User: One arginine stands out on the face of quinol monooxygenase YgiN, from Pseudonocardia endophytica, where a nanobody is to bind. It lies on a helix, with a second arginine one turn further along and a third on a strand nearby. Here are both chains.
Target, possibly one domain of the protein: MVARYRTAPADADDVARLLVDYAPQVRDEPGCVSFVAARSPDDPASFVLLEHYRDQSAFDQHVNSEHYAAVARDKIRPLLTERAVEFYDTVE
Starting nanobody: QVQLVESGGGLVQAGGSLRLSCAASGSTSSIYENGWYRQAPGKERELVAAINVGGGSTYYADSVKGRFTISRDNAKNTVYLQMNSLKPEDTAVYYCAAESRRYGRDYWGQGTQVTVSS

Predicted starting complex, target first:
Amino acid sequence: MVARYRTAPADADDVARLLVDYAPQVRDEPGCVSFVAARSPDDPASFVLLEHYRDQSAFDQHVNSEHYAAVARDKIRPLLTERAVEFYDTVE
Amino acid sequence: QVQLVESGGGLVQAGGSLRLSCAASGSTSSIYENGWYRQAPGKERELVAAINVGGGSTYYADSVKGRFTISRDNAKNTVYLQMNSLKPEDTAVYYCAAESRRYGRDYWGQGTQVTVSS
Repeated sequence: MVARYRTAPADADDVARLLVDYAPQVRDEPGCVSFVAARSPDDPASFVLLEHYRDQSAFDQHVNSEHYAAVARDKIRPLLTERAVEFYDTVE
Repeated sequence: QVQLVESGGGLVQAGGSLRLSCAASGSTSSIYENGWYRQAPGKERELVAAINVGGGSTYYADSVKGRFTISRDNAKNTVYLQMNSLKPEDTAVYYCAAESRRYGRDYWGQGTQVTVSS
């Protein structure tokens, strides 16, 4: 899964801080293979998230987690002006 | 693909109530979350309420807490927004949104106008 975030410039540092808090909680999920949040050096209000879950059941557990609701949905998403998500299957 | 159709908007006096509906069709089994957004003239679109399909957990913006209730009928693939104690500040176009794990993007309805007169 690839997620692209944009914020208002005033909110960008807050979103970066929230992602720093959030990432370890996602990585602790049994079904999380990897989670990387990156911020554009040329546009500090632009972020990309590279997320890998073992299967669809693992992704369902992720979106049903308390930390997804408490941080990603309830704190980060209200600060985003743009959000795009794309799903990919691994080639193997 | 997912198609979303909002209904239930209209003109209402301050203190009144409206119930918005959003019917989903197409590949709806992959939807994992629904949301209601609103956009007032000259403002950016804001998240008003969200509901997780699997666990049913909800989010509300502070400006609507205690007044608005999001709910979902899983059998009908329909999400609702019950809006009580409406204020003129709630005047906006309300958009239904869905997140799908199959198609990798947010899906949006066309919007329904809600106008709250003082």
The arginine is Arg73 and its companions are Arg77 and Arg83. Which changes in the nanobody would suit them?

Expert: Everything that follows, structures and effects alike, is a model-based prediction that no experiment has tested. Residues are counted straight along each chain, not by an antibody scheme. For the starting nanobody the model finds no reliable placement on the target, so its contacts can't be listed.

User: Begin with CDR2. The trial is N52D/S57V/Y59N: Asn52 gains a negative charge, Ser57 loses its hydroxyl, and Tyr59 loses its aromatic ring. What happens?

Expert: The trio is predicted to weaken binding, and the parent sequence stays as it is. The new version has no dependable placement either, so contacts can't explain the result or divide the blame among the three.

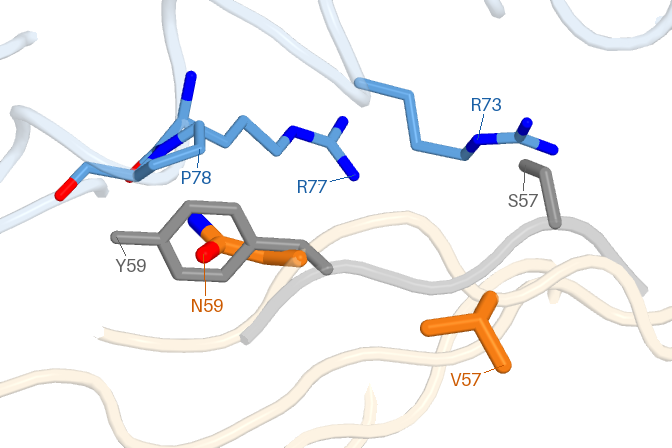
Y59N and S57V near the target's Arg73, Arg77 and Pro78, with the old binder laid onto the new pose; old side chains are gray, new ones orange and target residues blue. Dashes in these pictures mark polar contacts in a single prediction; only those that persist from model to model count as bonds in the text.

User: Next is Y59S/R101A/D106N. Tyr59 in CDR2 becomes a small serine, while in CDR3 Arg101 is cut back to alanine and Asp106 gives up its charge. The old contacts are still unknown. Does this help?

Expert: No, this set is predicted to impair binding, so none of it is kept. Again the model can't settle the complex, and the cause stays open.

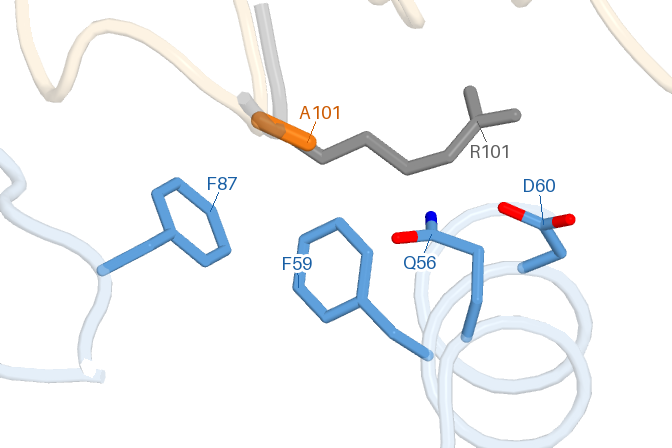
R101A in CDR3, drawn with the target's Gln56, Phe59, Asp60 and Phe87.

User: Take G55L/R101S. Gly55 in CDR2 gains a greasy side chain, and Arg101 in CDR3 becomes a short, polar serine. How does that pair do?

Expert: It is predicted to improve binding, and both replacements join the parent sequence. The model now places the nanobody with confidence. Leu55 rests against the target's Asn64, while Ser101 hydrogen-bonds to Gln56 and packs against Phe59. A small polar residue probably suits that spot, but the two replacements came together, so neither can claim the gain.

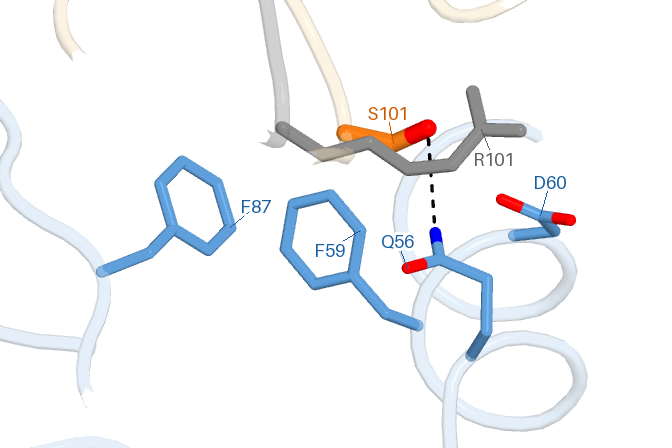
R101S in CDR3, drawn with the target's Gln56, Phe59, Asp60 and Phe87.

User: With a placement to read, consider E99L in CDR3. Glu99 forms salt bridges with the target's Arg77 and Arg83, and leucine can't. What is the effect?

Expert: E99L is predicted to strengthen binding, and Leu99 is carried forward. It makes only light contact with Tyr68, Arg77 and Arg83, so the contacts don't explain the gain. One possibility is that burying the glutamate's charge costs more than its salt bridges return.

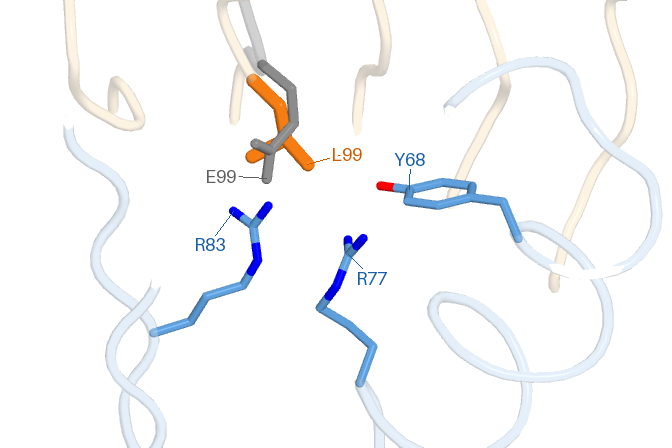
E99L in CDR3, drawn with the target's Tyr68, Arg77 and Arg83.

User: Now T58I/S100T/D106S. Thr58 in CDR2 hydrogen-bonds to Arg73 through its backbone. In CDR3, Ser100 lightly touches Phe87, and Asp106 forms a salt bridge with Arg83. What do the three replacements do?

Expert: Together they are predicted to weaken binding, and the parent sequence is unchanged. Ile58 keeps only a slight contact with Arg73, Thr100 has no lasting one, and Ser106 just grazes Arg83. The binder's Tyr32 also stops packing on Phe59. Losing the salt bridge may contribute, since serine is short and uncharged, but the trial can't separate the three.

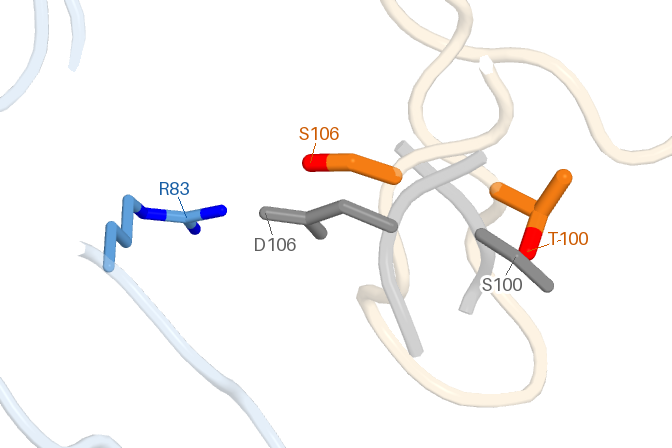
D106S and S100T in CDR3, drawn with the target's Arg83.

User: Try Y32E/Y59W/S101A. Tyr32 in CDR1 packs on Phe59, Val63 and Tyr68 and hydrogen-bonds to Arg83. Tyr59 packs on Arg73, Asp74 and Pro78. Ser101 hydrogen-bonds to Gln56 and lies against Phe59. What follows?

Expert: This combination is predicted to impair binding severely, and it is dropped. The model no longer finds a trustworthy placement, so no new contacts can be read. Glutamate has no ring to pack among those target side chains, which may matter, but three contact residues changed at once.

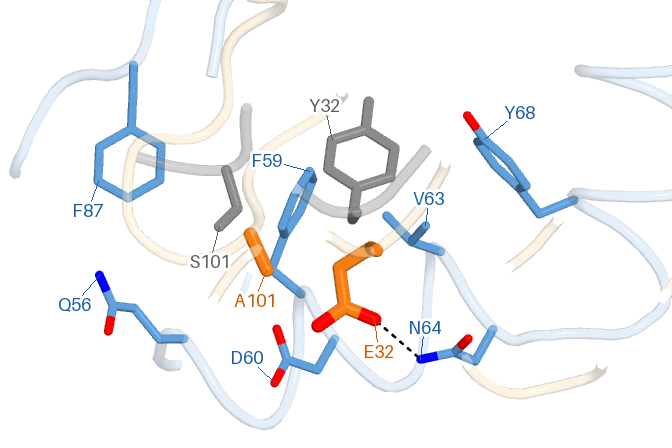
Y32E and S101A, drawn with the target's Gln56, Phe59, Asp60, Val63, Asn64, Tyr68 and Phe87.

User: Back to CDR3 for L99I, which swaps one greasy side chain for another of the same size but different branching. Leu99 lightly touches Tyr68, Arg77 and Arg83. Does the shape matter?

Expert: It seems to: L99I is predicted to weaken binding, so leucine stays. Ile99 still brushes Arg77 and Arg83 but no longer reaches Tyr68. The different branching probably fits this spot less well, though the change in contact is small.

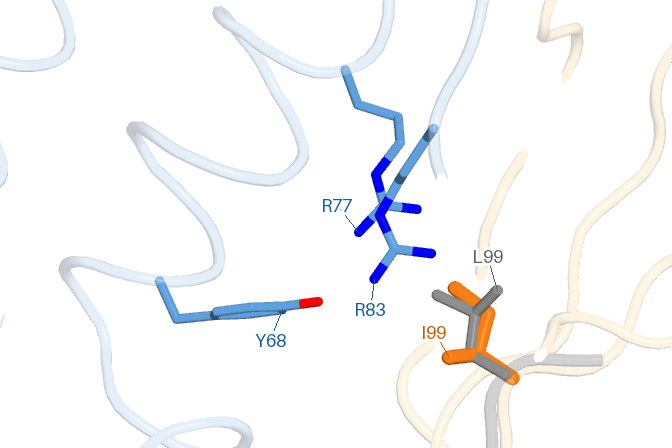
L99I in CDR3, drawn with the target's Tyr68, Arg77 and Arg83.

User: What about Y32S/T58N/Y59F? Tyr32 has the packing and hydrogen bond described before, Thr58 holds Arg73 through its backbone, and Tyr59 packs on Arg73, Asp74 and Pro78. Phenylalanine would keep the ring at 59 without its hydroxyl.

Expert: The set is predicted to weaken binding drastically, and the parent sequence stands. The reliable placement disappears. Serine at 32 gives up a whole aromatic ring, a likely contributor, but this trial alone can't say whether Asn58 or Phe59 also does harm.

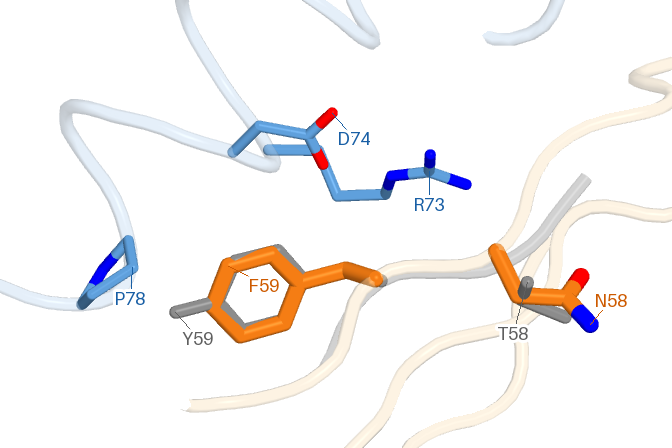
Y59F and T58N in CDR2, drawn with the target's Arg73, Asp74 and Pro78.

User: Then take Y32S by itself. Everything else remains, including Tyr59 and Thr58, while Tyr32 gives up its packing on Phe59, Val63 and Tyr68 and its bond to Arg83.

Expert: Y32S alone is predicted to impair binding badly, and Tyr32 is retained. The model again loses its placement. Serine is probably too small to replace the aromatic packing. This one replacement is enough to account for a large loss in the previous set, though it doesn't clear the other two.

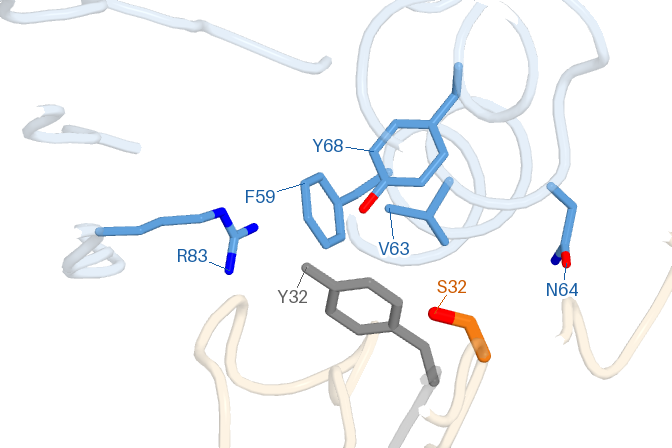
Y32S in CDR1, drawn with the target's Phe59, Val63, Asn64, Tyr68 and Arg83.

User: In CDR2, G54R puts a long, positively charged side chain where Gly54 has no lasting contact with the target. With so many arginines on the other side, is that a problem?

Expert: Not by the model: G54R is predicted to strengthen binding, and Arg54 enters the parent sequence. It packs on Asn64, a neutral residue. The likely reason is reach, since glycine has no side chain to offer.

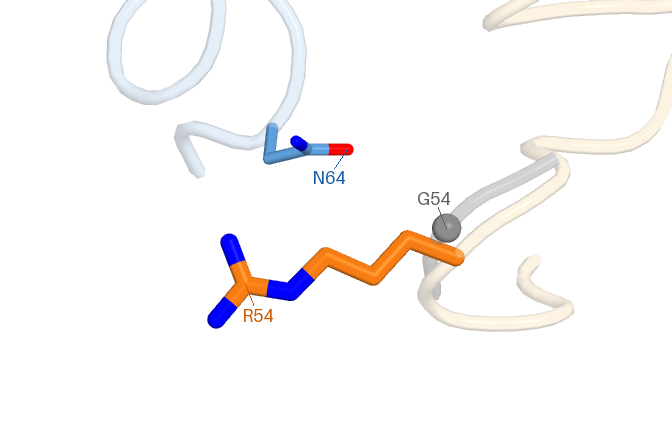
G54R in CDR2, drawn with the target's Asn64.

User: Now D106W in CDR3. Asp106 forms a salt bridge with Arg83; tryptophan brings a large aromatic ring and no charge. Could the ring make up for the lost bridge?

Expert: It doesn't appear to. D106W is predicted to weaken binding greatly, and Asp106 stays. No credible placement remains. Tryptophan is probably too bulky here, and it can't form the salt bridge.

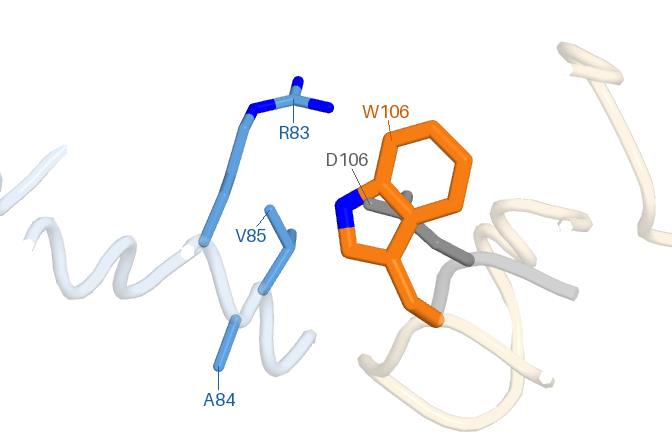
D106W in CDR3, drawn with the target's Arg83, Ala84 and Val85.

User: Consider R54S/S101L/G104L. Arg54 packs on Asn64. Ser101 hydrogen-bonds to Gln56 through both backbone and side chain and packs on Phe59. Gly104 lightly meets Val85, Glu86 and Phe87. What do a shorter residue and two greasy ones do?

Expert: The three are predicted to impair binding heavily, and none is adopted. Ser54 hardly reaches Asn64. Leu101 packs on Phe59 and Asp60 but loses both hydrogen bonds to Gln56, and Leu104 packs on Glu86. Greasy contact may be a poor exchange for polar bonds at 101, though the shares can't be separated.

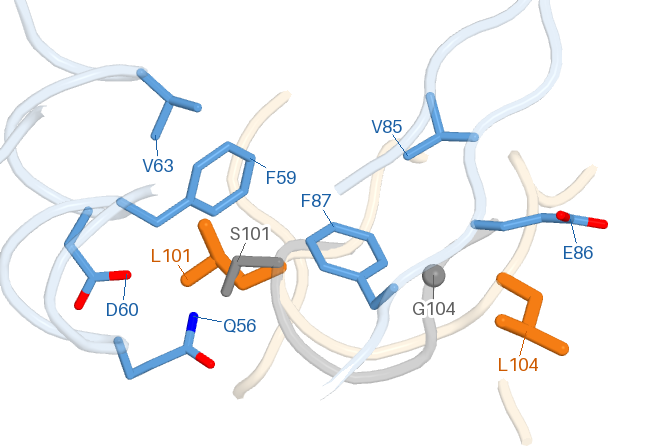
S101L and G104L in CDR3, drawn with the target's Gln56, Phe59, Asp60, Val63, Val85, Glu86 and Phe87.

User: And R54G/L55N/S101K? Arg54 and Leu55 both pack on Asn64, while Ser101 has the same bonds to Gln56 and packing on Phe59. Lysine would bring a positive charge close to Asp60.

Expert: Binding is predicted to weaken, so the parent sequence holds. Lys101 does form a salt bridge with Asp60 and still packs on Phe59, but its bonds to Gln56 are gone. Asn55 hydrogen-bonds to the backbone of Asn64, which Gly54 scarcely touches. Elsewhere, Tyr32 loses its contacts with Tyr68, and Asn52 its hydrogen bond to Asn64. Undoing the helpful Arg54 probably accounts for part of the loss.

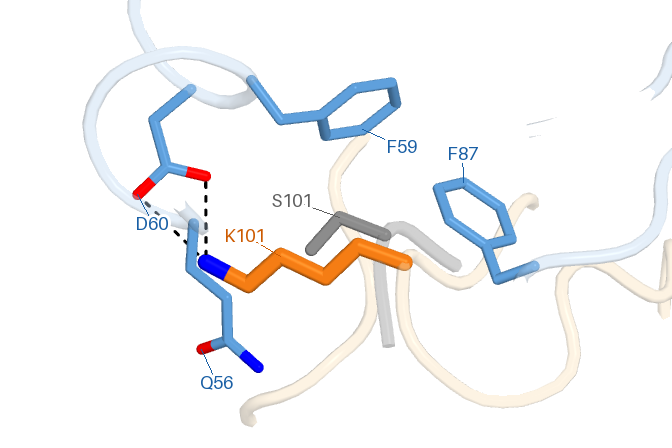
S101K in CDR3, drawn with the target's Gln56, Phe59, Asp60 and Phe87.

User: Next, Y32F/E33D/Y103D. In the parent sequence Tyr32 packs on Val63 and Tyr68 and hydrogen-bonds to Tyr68 and Arg83. Its CDR1 neighbour Glu33 packs on Arg73 and forms a salt bridge with Arg77. Tyr103 in CDR3 has no steady partner. What is the outcome?

Expert: This trio is predicted to improve binding, and all three replacements are carried forward. Phe32 keeps the packing without the hydrogen bonds, Asp33 keeps the salt bridge with Arg77 but not the packing on Arg73, and Asp103 lightly touches Phe87. Ser101 loses its side-chain bond to Gln56. More contacts are lost than gained, so they don't explain the improvement, and no single replacement can be credited.

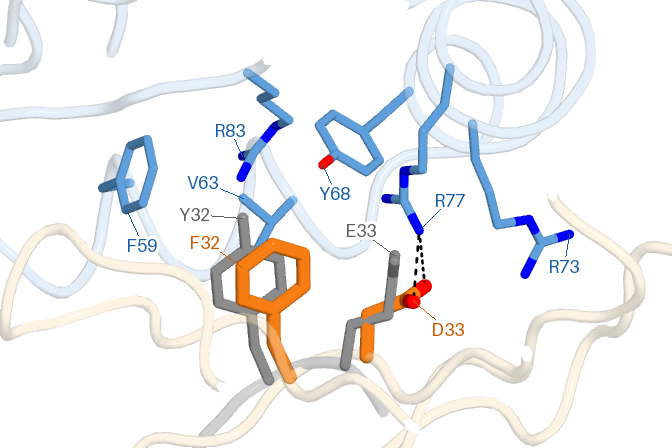
Y32F and E33D in CDR1, drawn with the target's Phe59, Val63, Tyr68, Arg73, Arg77 and Arg83.

User: Look at S57K in CDR2. Ser57 hydrogen-bonds to Arg73 through both its backbone and its side chain. What does a lysine do there?

Expert: S57K is predicted to weaken binding very strongly, so Ser57 remains. The model loses its placement. Lysine's positive charge would probably repel Arg73, and its length may not fit where a small serine sits.

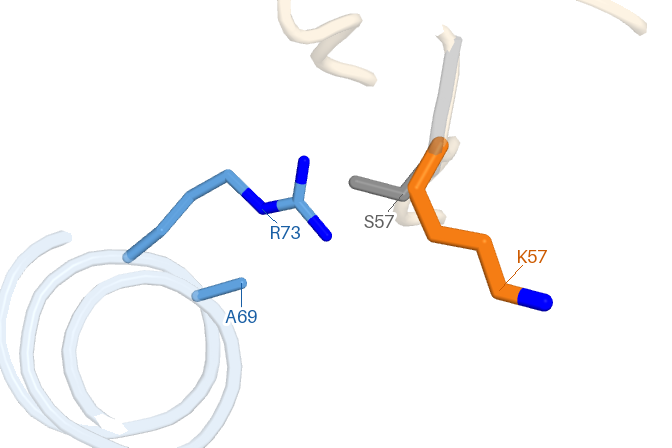
S57K in CDR2, laid onto the earlier design's pose, drawn with the target's Ala69 and Arg73.

User: D106N, now alone, removes the charge from Asp106 while nearly keeping its size. The salt bridge with Arg83 must go. Is that costly?

Expert: Apparently not: D106N is predicted to leave binding about unchanged. Asn106 hydrogen-bonds to both the side chain and the backbone of Arg83, which plausibly makes up for the lost salt bridge. With no clear gain, the parent sequence keeps Asp106.

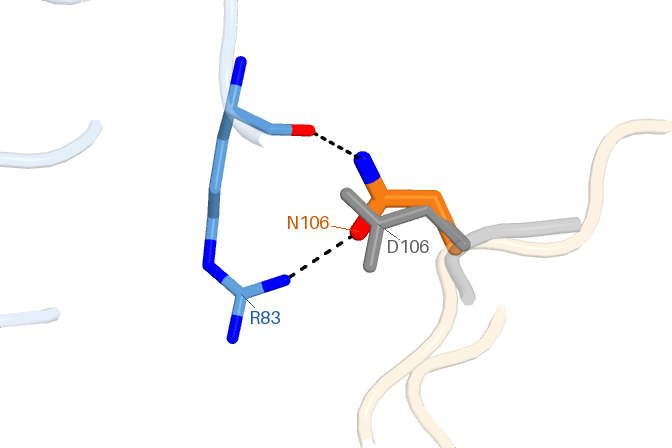
D106N in CDR3, drawn with the target's Arg83.

User: Try F32V/A50W/Y59E. Phe32 packs on Val63 and Tyr68, Ala50 in CDR2 packs on Arg73, and Tyr59 packs on Arg73, Asp74 and Pro78. Glutamate would at least offer Arg73 an opposite charge.

Expert: That isn't enough to rescue the set, which is predicted to impair binding profoundly and is set aside. No reliable placement survives. Two aromatic rings vanish from contact positions and a bulky one arrives at 50, any of which could hurt; the trial doesn't say which does.

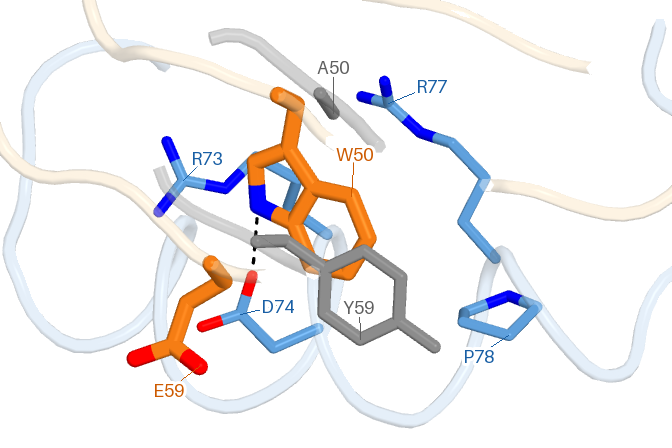
A50W and Y59E in CDR2, drawn with the target's Arg73, Asp74, Arg77 and Pro78.

User: Finally for Tyr59, what does Y59R do alone? Arginine is long enough to reach Asp74, but it gives up the ring that packs on Arg73, Asp74 and Pro78.

Expert: Y59R is predicted to weaken binding markedly, a large loss from one replacement, and Tyr59 stays. The placement is lost once more. The missing aromatic packing is the likely reason, and a positive charge close to Arg73 may add to it.

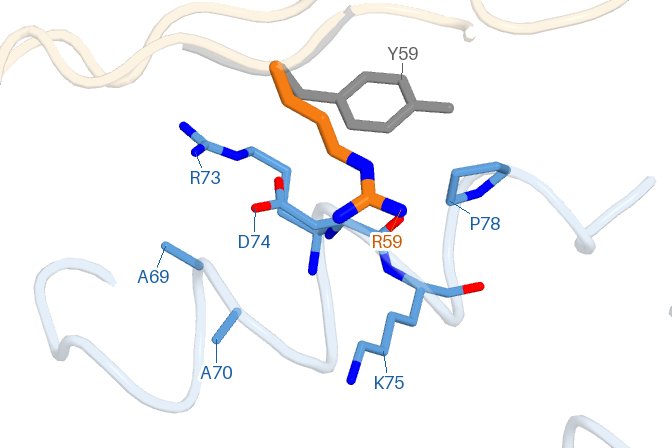
Y59R in CDR2, laid onto the earlier design's pose, drawn with the target's Ala69, Ala70, Arg73, Asp74, Lys75 and Pro78.

User: Where does that leave the nanobody?

Expert: The overall best is the parent sequence with Y32F/E33D/G54R/G55L/E99L/R101S/Y103D relative to the start. It is predicted to bind far more strongly than the starting nanobody, with a confidently modelled interface.
Final nanobody: QVQLVESGGGLVQAGGSLRLSCAASGSTSSIFDNGWYRQAPGKERELVAAINVRLGSTYYADSVKGRFTISRDNAKNTVYLQMNSLKPEDTAVYYCAALSSRDGRDYWGQGTQVTVSS

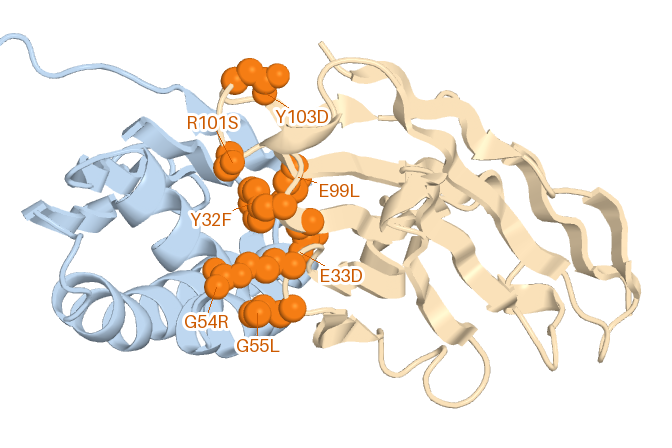
The whole final complex, with the target in pale blue, the binder in pale orange, and the side chains that differ from the start as orange spheres.

User: What, then, does this target want from a binder?

Expert: The predictions favor an aromatic residue at 59, packed on Arg73, Asp74 and Pro78. Arginine there is costly by itself; phenylalanine and tryptophan were tried only alongside changes at 32, so they remain unresolved. Position 32 also wants a ring, against Val63 and Tyr68: tyrosine and phenylalanine both appear in improved designs, while serine alone is very damaging.

Around the arginines, small and acidic residues do well. Keep Ser57 beside Arg73 and avoid lysine there. An acidic residue at 33 can pair with Arg77. At 106, aspartate and asparagine serve Arg83 about equally, whereas tryptophan is a poor choice. Yet an acid isn't always best near arginine, since leucine at 99 is favored over both glutamate and isoleucine.

For Asn64, Arg54 is a supported gain, and Leu55 is a reasonable partner, though it arrived together with Ser101. That serine meets Gln56, Phe59 and Asp60 in the final model; alanine, leucine and lysine at 101 appear only in sets that lost, so the case against each is suggestive. The same caution applies to a bulky tryptophan at 50, where a small alanine sits against Arg73.